# Nanobody design against UPF0235 protein HY329_02040

The target is the bacterial UPF0235 protein HY329_02040.

Target sequence: MTAHLDVRVQPGAKRESVTAQPDGSLRVSVRAPALEGRANRAVEELLAKTLGIPRSRVRIIRGESARQKVVEVETLDAEECLRRIGS

Starting nanobody, numbered sequentially along the chain: DVQLVESGGGLVNPGGSLRLSCAASGRTVSTYAMGWFRQAPGKEREFVVAISSSGMTDDAVSLEGRFTISRDNAKNTVYLQINSLRPEDTAVYYCASARRPGSFGFDRPSDYAYWGQGTLVTVSS

Modelled complex:
Amino acid sequence: MTAHLDVRVQPGAKRESVTAQPDGSLRVSVRAPALEGRANRAVEELLAKTLGIPRSRVRIIRGESARQKVVEVETLDAEECLRRIGS
Amino acid sequence: DVQLVESGGGLVNPGGSLRLSCAASGRTVSTYAMGWFRQAPGKEREFVVAISSSGMTDDAVSLEGRFTISRDNAKNTVYLQINSLRPEDTAVYYCASARRPGSFGFDRPSDYAYWGQGTLVTVSS
């Protein structure tokens, strides 16, 4: 069981956050800069923490260099991901 | 036959701005995603910006918003606006049209089926 989440990333933010949007996509802010893959690793780590799952179950599969990314999450479906992110 | 023809390259001063054009034929620019890539000497082709069929835009996070894509459907043309030009922006710029439909995941050269010949932008140092 896997989920594919549409994510728009803001690197270099003052605060980290994960916010669900009405269309089911996520806005993800990380402190890490957009350098040498640091923002991407921070996004994966923050999502894993927010979902309460191991880091190894969260992976960016599309959009590595872009703001718009697709993230694969193992062992959860999209509905459960959105529930855990909650309000 | 799908053809993409870039124009607007040239020599520019640092801090300046430049607009590149990509005229398409054989495919409507709003049907598939369109993108801009660049290749500096000795480097791999690098993602710059893309616009999806629905008009959603995306950009490389490393370029910090200095590059903007737009589309004129009546002219079947996409544009790249480059602001605050720096010497490291010197490259051949390529327009490309996507291999597949979709709204996301157009930041890799392998996502694109058709490429223009490129236009050279040189930023003096």

All structures and binding outcomes here are computed predictions rather than measurements.

## 1. Positions 104 and 105

The first candidate changes F to L at position 104 and G to K at position 105, in CDR3. F104 rests on target D6 and Q68, and the G105 backbone hydrogen-bonds to target R62.

Predicted binding is much weaker, with no reliable pose, so the starting design remains the current lead. Lysine may crowd the backbone contact or repel R62, though neither substitution is tested alone here.

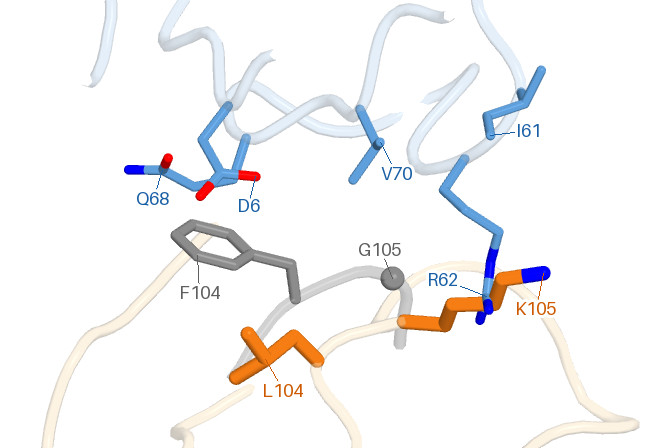
F to L at position 104 and G to K at position 105, overlaid on the earlier pose near target D6, R62 and Q68, with old side chains gray, new ones orange and target residues blue. Here and below, any dashes link polar atoms that lie close in one sampled model; the discussion ignores those that don't recur across predictions.

## 2. Positions 100 and 104

This candidate changes R to D at position 100 and F to Y at position 104. In CDR3, R100 lies near the similarly charged target R62, while F104 touches target D6 and Q68.

The pair is predicted to be advantageous, and both carry forward. D100 makes no lasting contact, while Y104 meets target V70 and bonds to R62 through its own backbone. Reduced repulsion, the new contacts or both could be responsible.

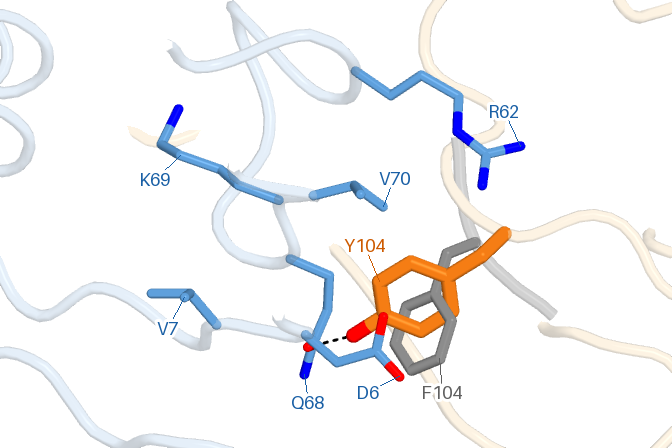
F to Y at position 104, with target R62, Q68 and V70.

## 3. Position 59

The substitution is D to E at position 59, in CDR2. D59 lies against target R67, forming a salt bridge and a backbone-to-backbone hydrogen bond.

Predicted binding is weaker, and D59 stays. Glutamate keeps those interactions and binder V61 gains target P11 and S65, so the contacts do not explain the decline.

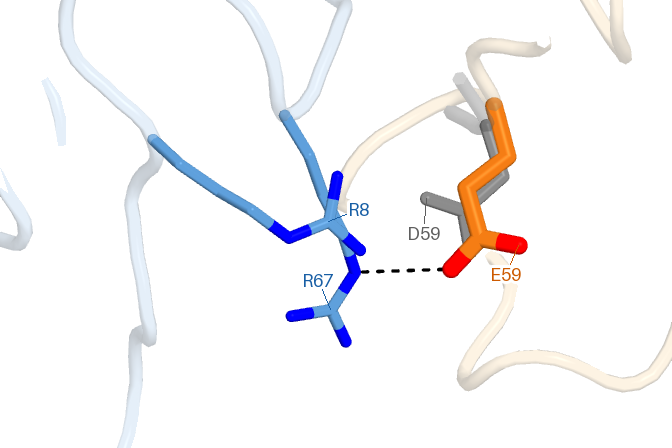
D to E at position 59, with target R8 and R67.

## 4. Position 106

Here the change is F to W at position 106, a CDR3 site with no consistent target contact.

It is predicted to be damaging and is set aside. The larger ring reaches target R62 and V70, which leaves the loss unexplained.

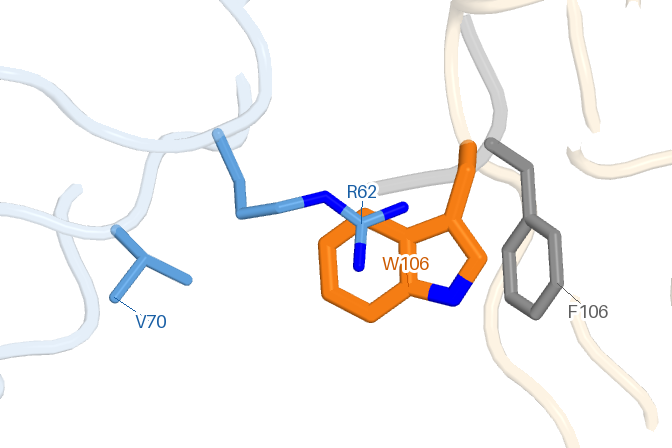
F to W at position 106, with target R62 and V70.

## 5. Positions 58 and 107

This candidate combines D to G at position 58 with D to G at position 107. In CDR2, D58 touches target Q68 and hydrogen-bonds to the R67 and Q68 backbone. In CDR3, D107 rests on target G63 and A66, bonding to the E64 and S65 backbone and the S65 side chain.

The pair is predicted to be severely damaging, and both aspartates stay. No dependable pose emerges, plausibly because glycine has no side chain to supply these bonds.

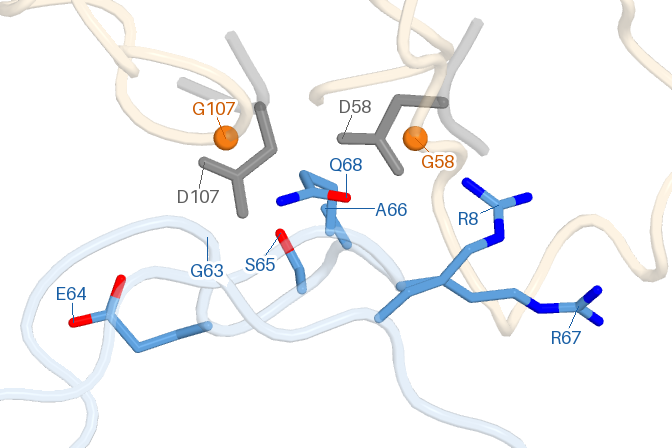
D to G at positions 58 and 107, with target G63 through Q68.

## 6. Position 58

Next is D to N at position 58, where aspartate touches target Q68 and bonds to the R67 and Q68 backbone.

Predicted binding is stronger, making this the current lead. Asparagine keeps the same contacts, suggesting they need no negative charge. Binder F106 now meets target R62 and V70, while Y104 leaves V70.

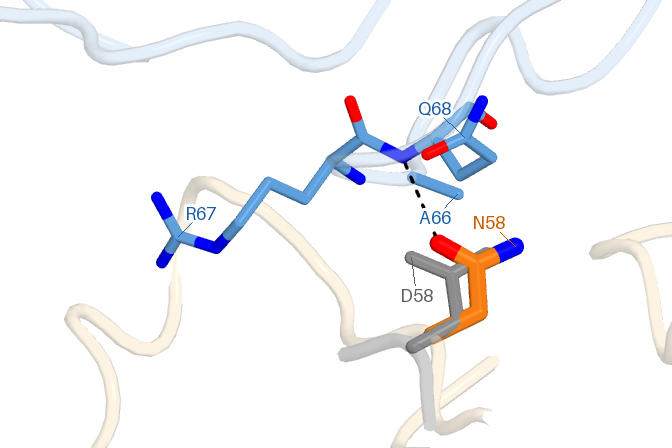
D to N at position 58, with target R67 and Q68.

## 7. Positions 104 and 108

The substitutions are Y to F at position 104 and R to E at position 108. Y104 now rests on target Q68. R108, in CDR3, bonds to the target's I61 backbone and forms a salt bridge with E64, despite lying near the positive R62.

The current lead stands, as predicted binding is far weaker. F104 still touches Q68, but E108 loses contact. Reversing the charge beside E64 is a likely cause, although it is not isolated.

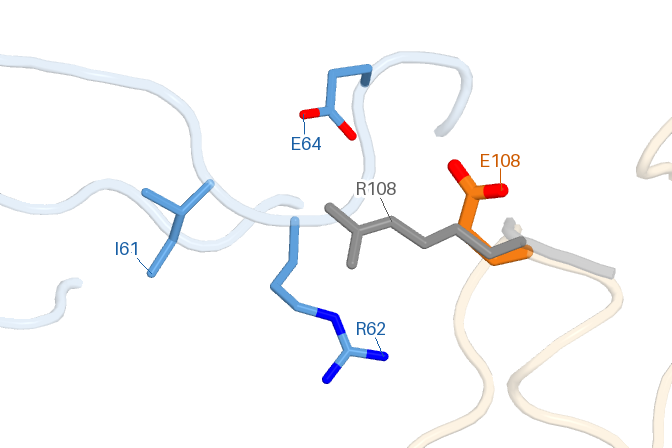
R to E at position 108, with target I61, R62 and E64.

## 8. Positions 58 and 108

This candidate changes N to G at position 58 and R to Q at position 108. N58 engages target R67 and Q68, and R108 engages I61 and E64.

Together they are predicted to be very damaging, and neither is kept. The pose becomes unreliable, perhaps because glycine drops the side-chain hydrogen bonds and neutral glutamine cannot form a salt bridge.

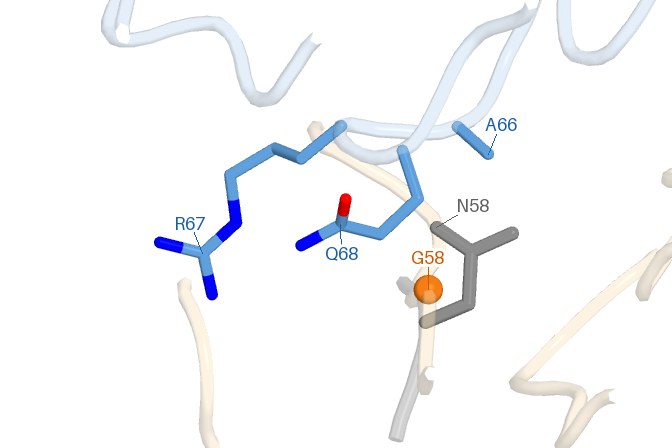
N to G at position 58, with target A66, R67 and Q68.

## 9. Positions 59 and 107

Here D to E at position 59 accompanies D to N at position 107. D59 pairs with target R67. D107 hydrogen-bonds into the target's G63–A66 loop, close to the negative E64.

Predicted binding is much weaker, and the current lead is unchanged. No credible pose is found. The loop's backbone NH groups may prefer a carboxylate to an amide, but E59 could also contribute.

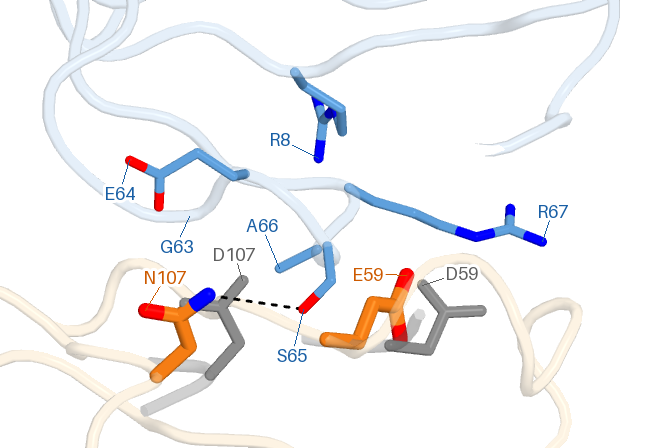
D to E at position 59 and D to N at position 107, with target R8 and G63 through R67.

## 10. Positions 59 and 106

This candidate joins D to E at position 59 with F to W at position 106. D59 pairs with target R67, and F106 now touches target R62, G63 and V70.

The combination is predicted to be advantageous and becomes the current lead. E59 keeps the R67 backbone bond but moves its salt bridge to target R8, while W106 extends over Q68 and K69 too. Each was unfavorable alone, before N58 was introduced, so the longer reach and broader ring may depend on each other or on N58.

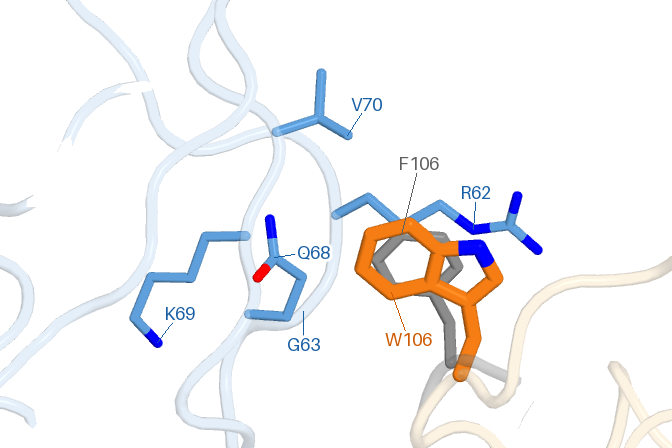
F to W at position 106, with target R62, G63, Q68, K69 and V70.

## 11. Positions 56 and 100

The changes are M to I at position 56, in CDR2, and D to R at position 100. Neither existing residue steadily touches the target.

Predicted binding is far weaker, so both are dropped. The new residues also make no contact, but binder T57 loses its bond to target R8 and Y104 leaves Q68. The effect may be indirect, through loop shape or added positive charge.

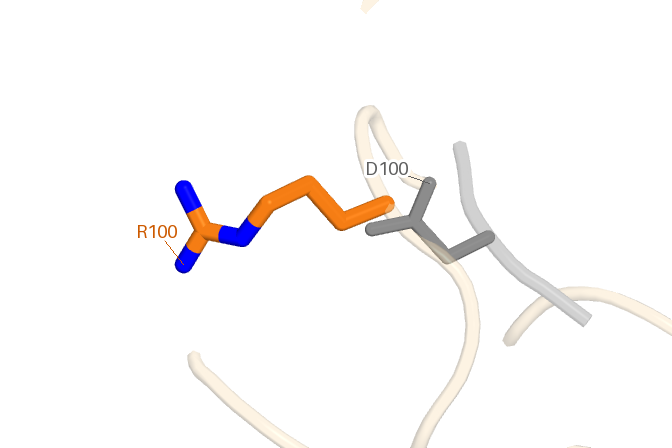
D to R at position 100, with no target residue close enough to draw.

## 12. Positions 59 and 104

This candidate changes E to Y at position 59 and Y to E at position 104. E59 engages target R8 and the R67 backbone, and Y104 touches Q68.

The swap is predicted to be damaging and is not retained. Y59 keeps only the backbone bond, E104 makes no stable contact, and binder T57 releases R8. Losing the hold on R8 may account for part of the decline.

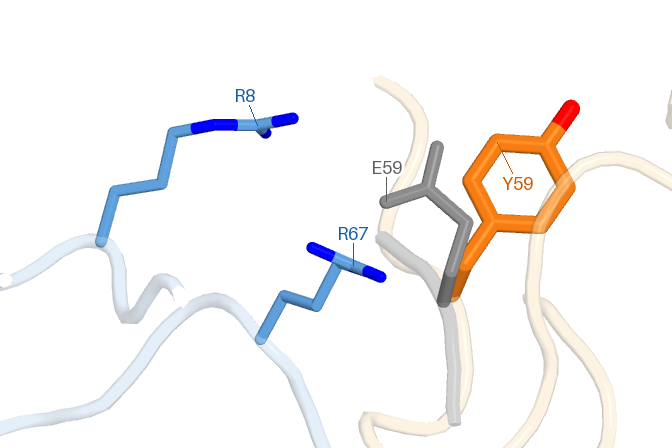
E to Y at position 59, with target R8 and R67.

## 13. Positions 98 and 104

Here A to T at position 98 comes with Y to L at position 104, both in CDR3. A98 has no regular target contact, while Y104 touches Q68.

The pair is predicted to be tolerated, without displacing the current lead. Neither new residue holds a contact, and binder R108 loses its bond to target I61. That bond and the Q68 contact appear dispensable here.

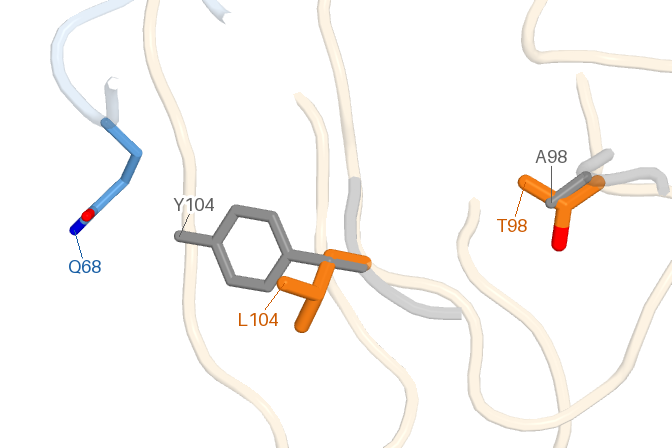
A to T at position 98 and Y to L at position 104, with target Q68.

## 14. Position 57

The substitution is T to W at position 57, a CDR2 residue whose backbone bonds to target R8.

Predicted binding is weaker, so threonine stays. The bond survives and binder E59 gains a salt bridge to target R67, so the contacts offer no clear explanation.

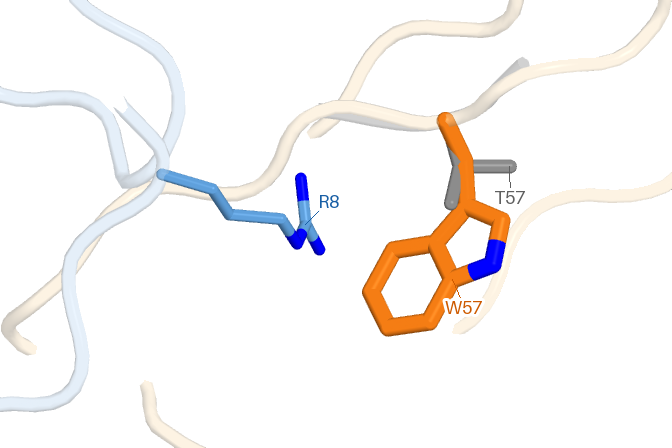
T to W at position 57, with target R8.

## 15. Position 104

This candidate makes only Y to L at position 104, where tyrosine rests on target Q68.

Predicted binding is about the same, and the current lead keeps Y104. Leucine makes no steady contact, and binder R108 loses its contacts with target I61 and R62. The aromatic ring seems to contribute little in this design.

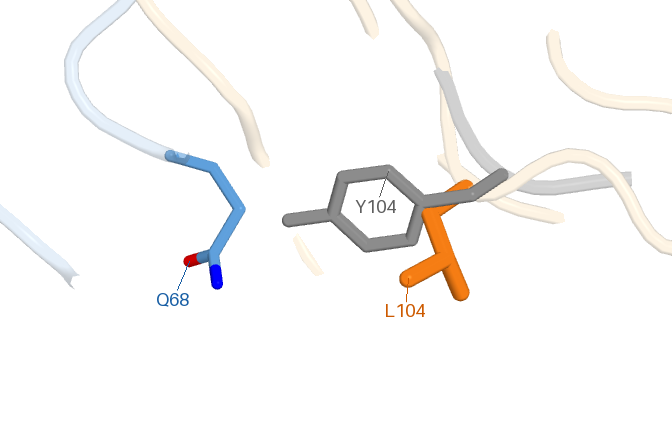
Y to L at position 104, with target Q68.

## 16. Positions 106 and 108

The changes are W to F at position 106 and R to E at position 108. W106 covers target R62, G63 and Q68 through V70, while R108 engages I61 and E64.

This pair is predicted to be highly damaging and is discarded. No trustworthy pose results. A smaller ring and an acid facing E64 could both contribute.

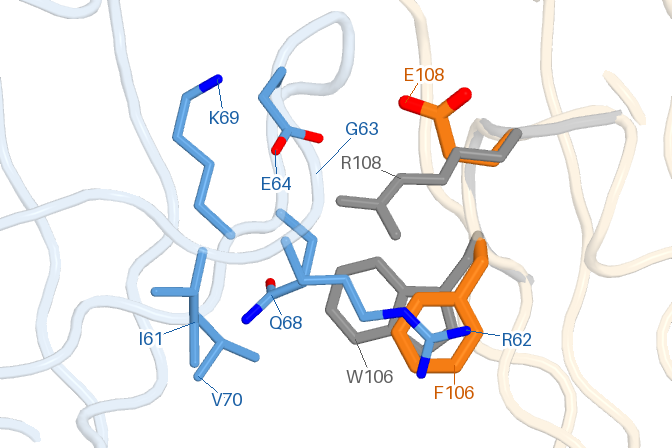
W to F at position 106 and R to E at position 108, overlaid on the earlier pose near target R62, E64 and V70.

## 17. Positions 108 and 111

This candidate changes R to K at position 108 and D to Q at position 111. These CDR3 residues form salt bridges with target E64 and R62, respectively.

Predicted binding is much weaker, and neither is adopted. The pose is again uncertain. Lysine keeps the charge but lacks arginine's hydrogen-bonding geometry, and glutamine cannot balance R62; either might matter.

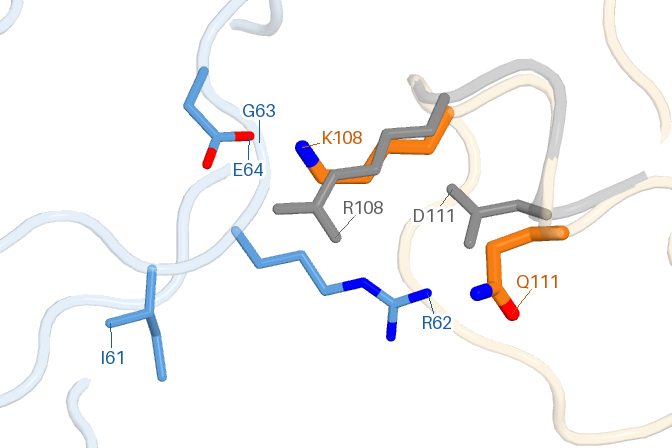
R to K at position 108 and D to Q at position 111, overlaid on the earlier pose near target I61, R62 and E64.

## What the predictions favor

Candidate 10 is the best overall, carrying N58, E59, D100, Y104 and W106. Its predicted binding is far stronger than the starting design's, with a confidently modelled interface.

Final sequence: DVQLVESGGGLVNPGGSLRLSCAASGRTVSTYAMGWFRQAPGKEREFVVAISSSGMTNEAVSLEGRFTISRDNAKNTVYLQINSLRPEDTAVYYCASARDPGSYGWDRPSDYAYWGQGTLVTVSS

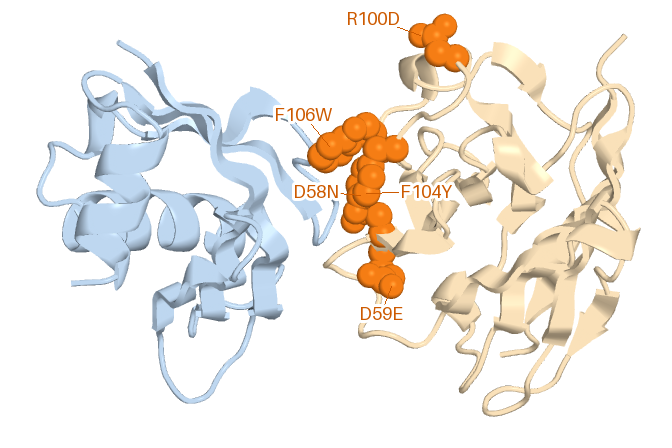
The final complex, with the target pale blue, the binder pale orange and side chains that differ from the start as orange spheres.

The predictions favor a binder that grips the target from I61 to V70 and reaches R8. In CDR2, they favor a small, neutral hydrogen-bonding side chain at position 58, facing Q68, and an acid at 59. Backbone bonds link binder T57 to target R8, E59 to R67 and V61 to S65. Framework residues F47 and V61, never varied, provide hydrophobic cover for target A66.

In CDR3, the preferred pattern is a broad aromatic at 106, aspartate at 107 for the G63–A66 loop, arginine at 108 for E64 and an acid at 111 for R62. W106 and E59 are favored only together, in the presence of N58. Position 104 accepts tyrosine or leucine.

The predictions argue against tryptophan at 57 and against replacing D107, R108 or D111. Glycine at 58, lysine at 105 and restoring arginine at 100 also look risky. Apart from position 57, these cautions come from paired substitutions, so the individual effects remain uncertain.